# Side-chain swaps in a nanobody against a KTSC domain-containing protein

The target is a KTSC domain-containing protein from Comamonadaceae: MEETRFVSSALVKGTYEPAAQVLTLWFTSEPHQGYDFPGVPVQVWNGLCLARSAGSYYNDHIRDQYGNGFQPAFRPRRR

The starting nanobody, numbered sequentially along its chain: EVQLVESGGGLVQPGRSLTLSCAASGFTFDTAIMGWYRQAPGKQRELVALILGGSSNYADSVKGRFTISRDNAKNSIYLQMNSLRPEDTALYYCAKRESGIGSQEPEYFDYWGQGTQVTVSS

Modelled complex:
Amino acid sequence: MEETRFVSSALVKGTYEPAAQVLTLWFTSEPHQGYDFPGVPVQVWNGLCLARSAGSYYNDHIRDQYGNGFQPAFRPRRR
Amino acid sequence: EVQLVESGGGLVQPGRSLTLSCAASGFTFDTAIMGWYRQAPGKQRELVALILGGSSNYADSVKGRFTISRDNAKNSIYLQMNSLRPEDTALYYCAKRESGIGSQEPEYFDYWGQGTQVTVSS
């Protein structure tokens, strides 16, 4: 289990379980609710950890690209 | 006692190449986020490149010209600098990022080398 806090207006933190390839993200709009993204390769997790903007990286490389997962129906954006 | 020791700086003509090296000790190298920063006279320290495992990230100003790499057996990272320009003149620092923090800002890097000077004269 890897954990990284982000200095970001969009993301609070993320965790990554390498064996299961599950990424979990907490968004600033709902900081107590984790959202699971299954099937995330380690390269995507590493890219998020290295990014200039974690929020932009999420939108470009993660959002809408990893199944429907086990996340709640609530979306991270307003509405 | 974390130690980061840079080498490979020097004076070169524009268009030439240099390779910088950073030997690391005192921490678990394989999982650390490391990078290169540079500081030109009168400017703030700026990111050049970051590396984590097999993944890397570059400042826009050096993309396509500079390559960061790592050798886990030698506990070292490298910066291959091609097509050097006078604007690349700076003191180049090796740095290690604080565990568990996702940021490119220098304040989140807990250890720094002494720096190695690169001067591109034209």

All structures here, and all verdicts on whether a swap strengthens, weakens or maintains binding, are computed rather than measured.

1. The first step, R97->V/G100->Y in the nanobody's CDR3, is expected to reduce affinity sharply. In the starting design, R97 hydrogen-bonds to the backbone of target C49, and G100 pairs backbone to backbone with target R5. The variant cannot be placed reliably on the target, and neither swap can be blamed alone. The start remains the working design.

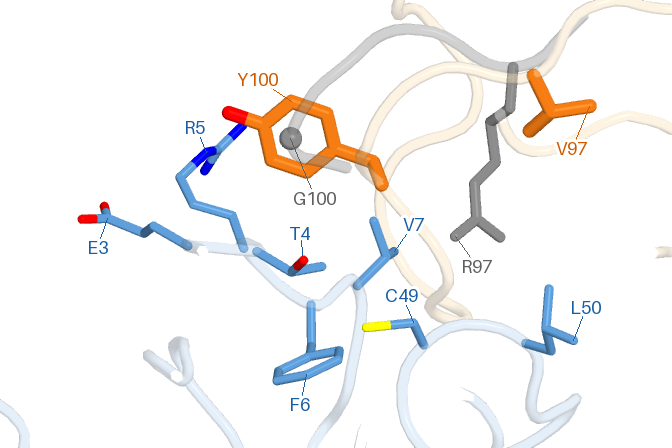
R97->V/G100->Y laid onto the starting pose near target R5 and C49, with old side chains gray, new ones orange and target residues blue. Each close-up shows one of several predicted models, with close polar atoms joined by dashes; some don't hold up in repeat predictions, and the text doesn't count them.

2. With S56->T in CDR2, predicted binding is stronger. Serine and threonine both only graze target L50, so the contacts do not explain the gain, though the branched threonine may steady the loop. T56 joins the working design.

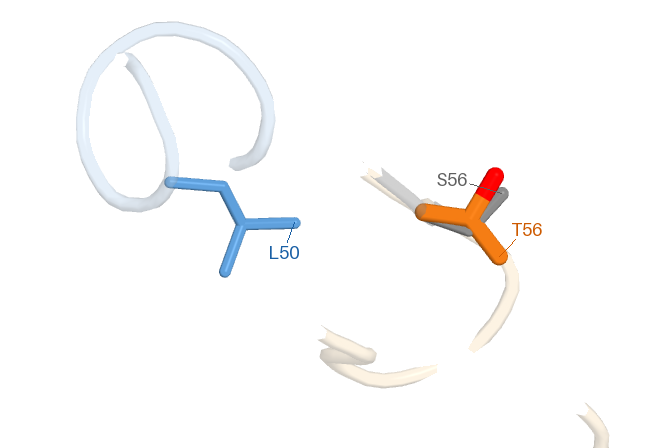
S56->T beside target L50.

3. Next comes T56->Y/S103->F, and predicted binding is much weaker. Before the swaps, T56 brushes target L50 and S103 in CDR3 rests against target V7. Afterward there is no dependable pose. One or both aromatic rings may be too large for these sites, and the working design keeps T56 and S103.

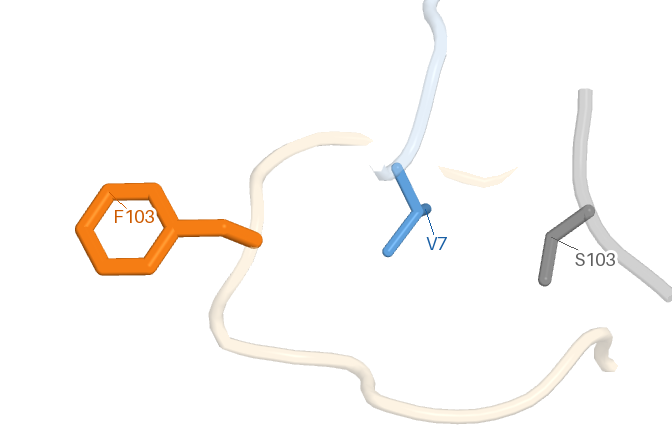
S103->F laid onto the earlier pose, next to target V7.

4. The pair D30->S/S55->T is expected to enhance affinity. Position 30 in CDR1 makes no lasting contact with either side chain. In CDR2, T55 keeps serine's hydrogen bond and packing with N46 on the target's helix and also reaches target L50, as does nanobody I33 now. Better cover for that leucine is a plausible cause, although the swaps are not tested separately. Both are carried forward.

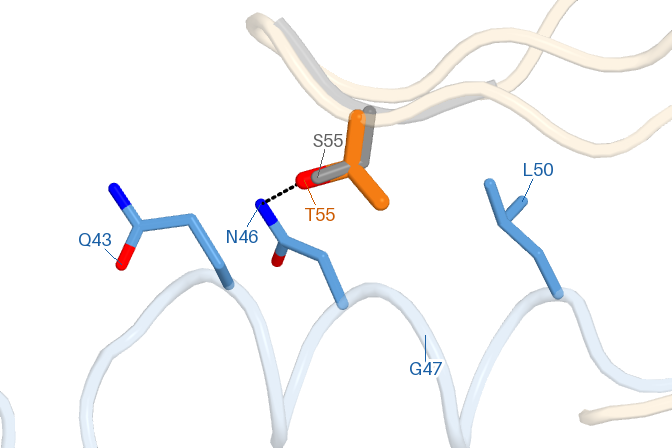
S55->T among target Q43, N46, G47 and L50.

5. G100->N in CDR3 weakens predicted binding. The backbone hydrogen bond to target R5 survives. Elsewhere, nanobody D60 gains a salt bridge to target R52, while nanobody G102 loses its backbone bond to target V7. Glycine allows backbone shapes that other residues resist, which may matter where this loop meets the target's strand. G100 stays.

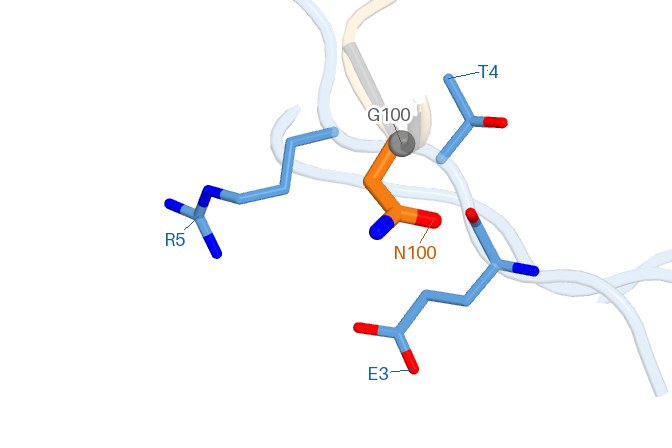
G100->N alongside target E3, T4 and R5.

6. Swapping N57->D in CDR2 is expected to reduce affinity greatly. Asparagine lies against target L50, whereas aspartate hardly reaches it, and the bond from nanobody G102 to target V7 is also lost. The two side chains are nearly the same shape, which suggests that a charge is unwelcome beside the hydrophobic leucine. The swap is dropped.

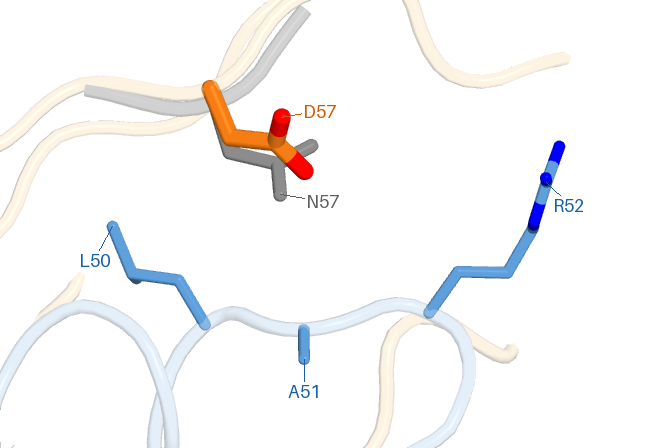
N57->D near target L50, A51 and R52.

7. For N57->Y/G100->A, predicted binding is far weaker. Y57 still touches target L50, and A100 still pairs with target R5. Nanobody L52 gains a backbone hydrogen bond to target N46, while nanobody G102 loses its bond to target V7. These modest shifts do not account for so large a drop or single out either swap. Neither is kept.

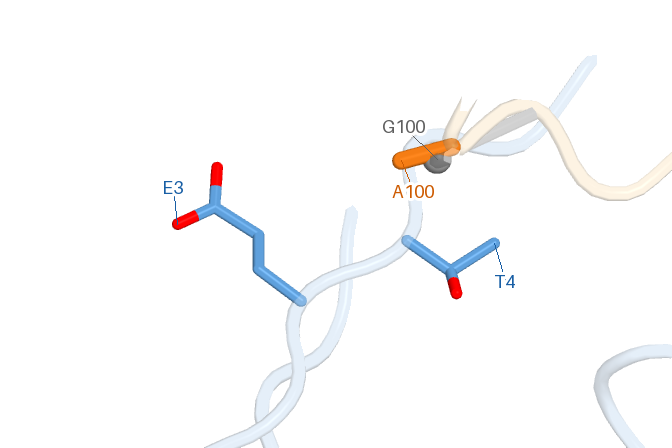
G100->A next to target E3 and T4.

8. Replacing two CDR3 glycines, G100->R/G102->S, is expected to reduce affinity. Both positions keep their backbone bonds to target R5. S102 gives up target V7, but hydrogen-bonds to target T4 and the C49 backbone and nestles against target F6 and C49. The added contacts bring no net benefit, perhaps because the loop is strained without one or both glycines. The working design is unchanged.

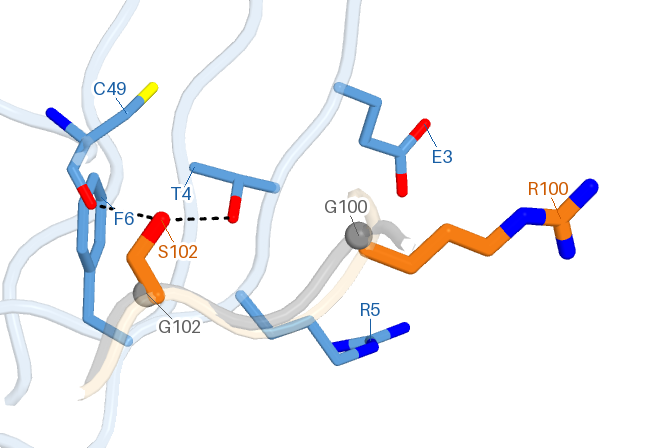
G100->R/G102->S with target E3, T4, R5, F6 and C49.

9. After N57->T/Y108->G, predicted binding falls steeply. In the working design, N57 sits against target L50 and Y108 in CDR3 against target V7. The variant has no trustworthy pose, so its contacts are unknown. Removing a whole aromatic ring could be costly, but this step cannot separate that from the change at 57. Both swaps are set aside.

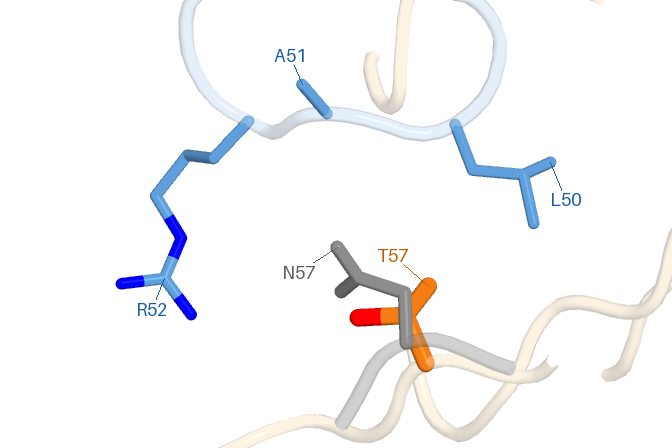
N57->T beside target L50, A51 and R52.

10. G100->P is expected to reduce affinity by a wide margin. Proline retains the backbone bond to target R5. Nanobody L52 adds a backbone hydrogen bond to target N46 and nanobody D60 a salt bridge to target R52, while the G102 bond to target V7 disappears. Proline's ring restricts the backbone, probably in a way that suits this loop poorly, and glycine remains.

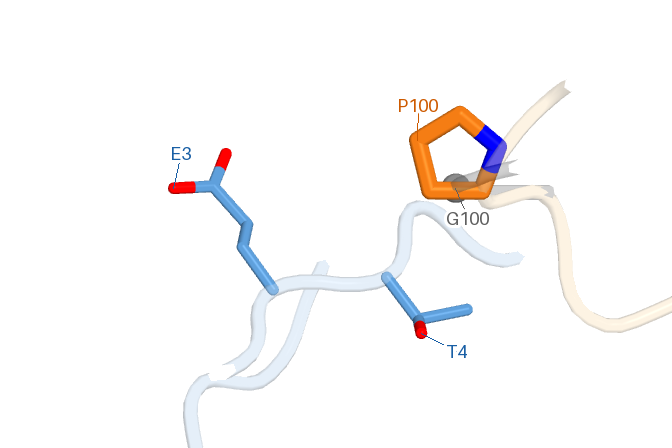
G100->P facing target E3 and T4.

11. With Y108->V alone, predicted binding is much weaker. Tyrosine leans on target V7, but valine makes no consistent contact, and nanobody I33 also loses its hold on target L50. Being hydrophobic is apparently not enough here: the side chain seems to need tyrosine's reach. Y108 is retained.

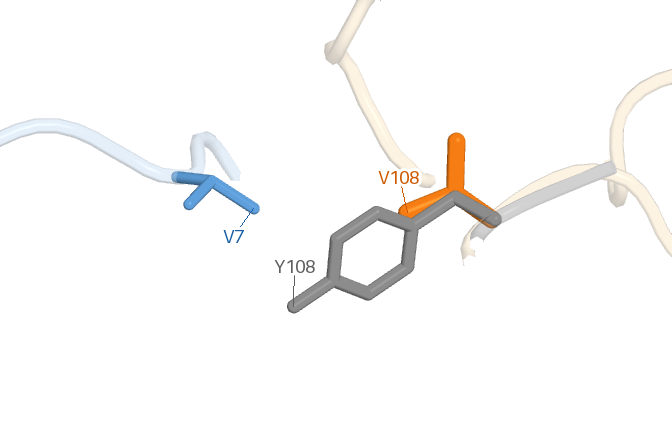
Y108->V near target V7.

12. The CDR2 swap T55->N is expected to reduce affinity severely. Threonine hydrogen-bonds to target N46 and fits against both N46 and L50 of the target, while the asparagine variant yields no reliable pose. Asparagine can also form hydrogen bonds, but may be a poor substitute for a compact hydroxyl and methyl pair. T55 stays.

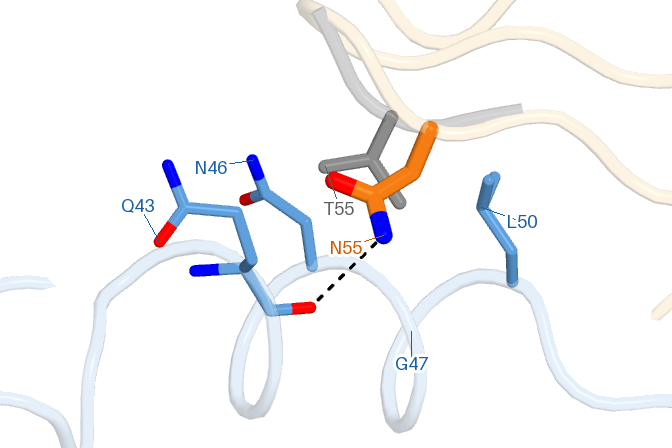
T55->N with target Q43, N46, G47 and L50.

13. Predicted binding is far weaker with Q104->I in CDR3. Glutamine hydrogen-bonds to the backbone of target L50 and lies along the target's loop at A51 and R52. Isoleucine keeps only the R52 contact, and nanobody G102 loses its bond to target V7. The likely cost is the missing amide, since a hydrocarbon side chain cannot bond to backbone. The working design keeps Q104.

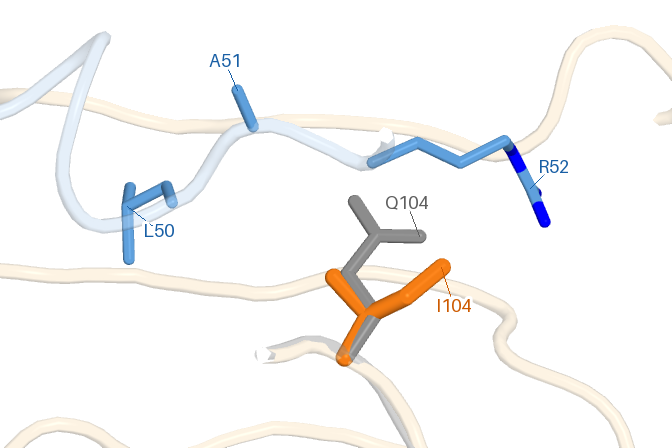
Q104->I beside target L50, A51 and R52.

14. In CDR1, I33->T is expected to enhance affinity. Isoleucine presses against target L50, whereas threonine only skims it, and the bond between nanobody G102 and target V7 is lost. The contacts offer no explanation for the gain. They do suggest that this bond is dispensable, so its loss alone is a poor account of the earlier declines. T33 enters the working design.

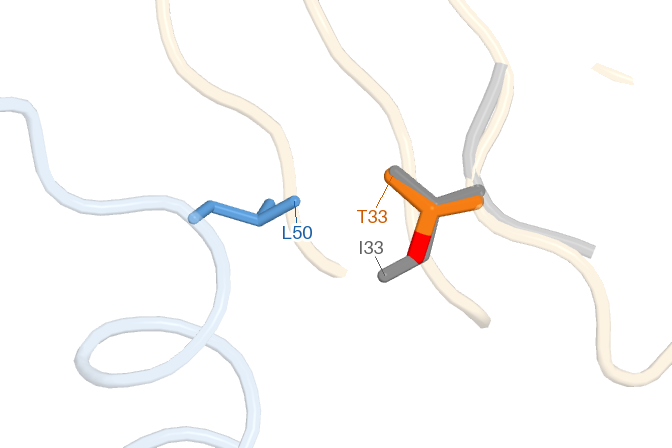
I33->T next to target L50.

15. G100->P, now tried with T33 in place, makes predicted binding much weaker. The backbone bond to target R5 persists, and no other contact changes. Getting the same result in two backgrounds supports the idea that the cost lies in the loop's own geometry. G100 is kept.

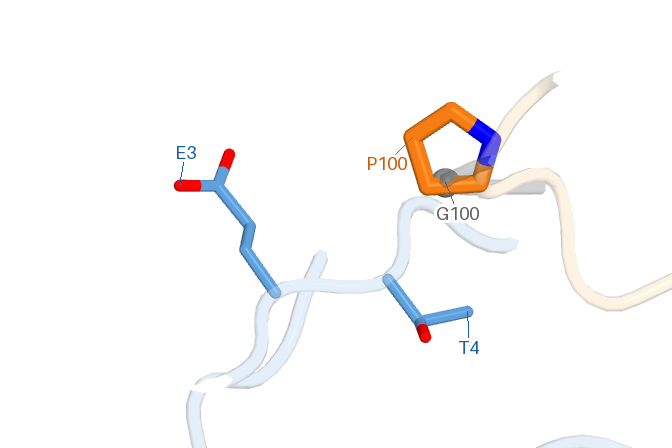
G100->P in the T33 design, near target E3 and T4.

16. N57->I is expected to reduce affinity. Isoleucine meets target L50 just as asparagine does, so the contacts leave the decline unexplained. A hydrophobic partner might seem natural for a leucine, but this site appears to prefer the neutral, polar amide. N57 remains.

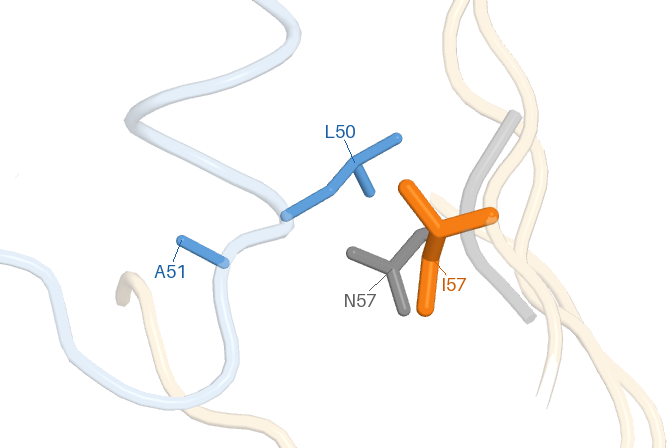
N57->I alongside target L50 and A51.

17. With R97->P in CDR3, predicted binding is weaker. Arginine donates a hydrogen bond to the backbone of target C49, near the end of the helix. Proline has neither the length nor a donor and makes no stable contact, which probably explains the loss. The swap is not kept.

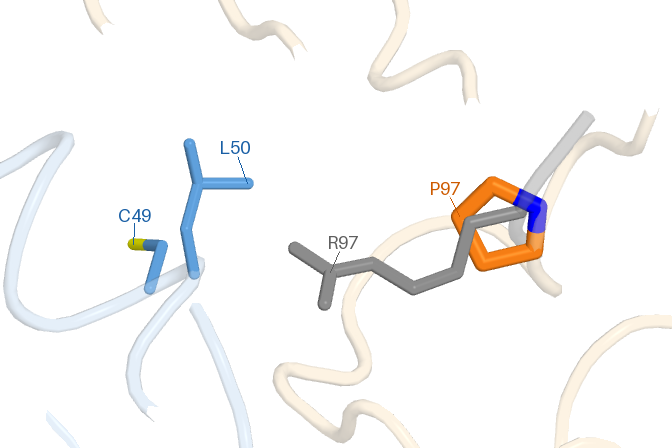
R97->P near target C49 and L50.

18. T55->K is expected to reduce affinity substantially. Lysine touches target N46 and G47, but gives up threonine's hydrogen bond to N46 and its packing with target L50. Together with the asparagine result, this points to a site suited to a short side chain with a hydroxyl. The working design keeps T55.

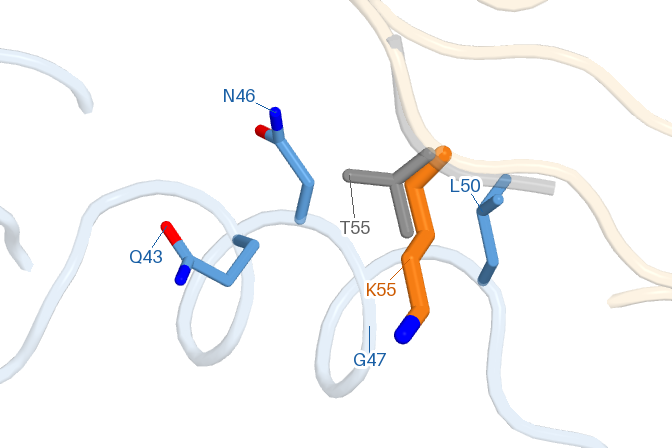
T55->K among target Q43, N46, G47 and L50.

The best design overall comes from step 14. It carries D30->S/I33->T/S55->T/S56->T, and its predicted binding is much stronger than that of the start, with a confidently modelled interface.

Its sequence: EVQLVESGGGLVQPGRSLTLSCAASGFTFSTATMGWYRQAPGKQRELVALILGGTTNYADSVKGRFTISRDNAKNSIYLQMNSLRPEDTALYYCAKRESGIGSQEPEYFDYWGQGTQVTVSS

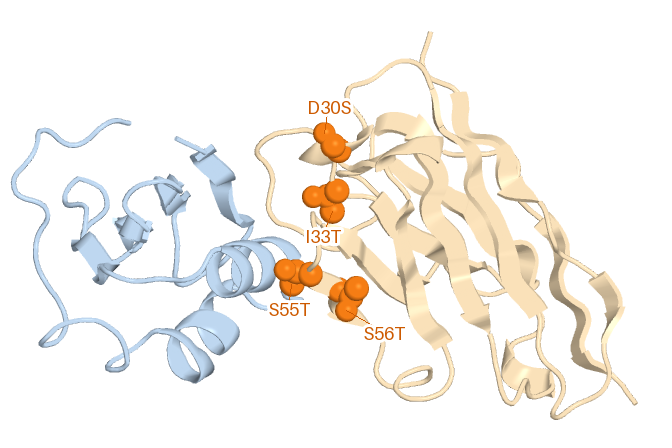
The final complex, with the target pale blue, the nanobody pale orange and side chains that differ from the start as orange spheres.

The predictions favor a binder that holds the target's helix with CDR2 and its strand with CDR3. Nanobody L50, L52, T55 and N57 gather around target L50, while L52 and T55 also hydrogen-bond to target N46. Position 55 does best with a small hydroxyl side chain, and 57 with a neutral amide. Threonine is favored at 33 and 56, although both make little contact.

In CDR3, the predictions favor long hydrogen-bond donors, R97 and Q104, for the backbone of target C49 and L50. Nanobody G100 and G102 pair with the backbone of target R5, and nanobody S103 and the large ring of Y108 cover target V7. The swaps to avoid are those that replace glycine at 100, lengthen 55, shrink 108, remove the donors at 97 or 104, or put aspartate or isoleucine at 57.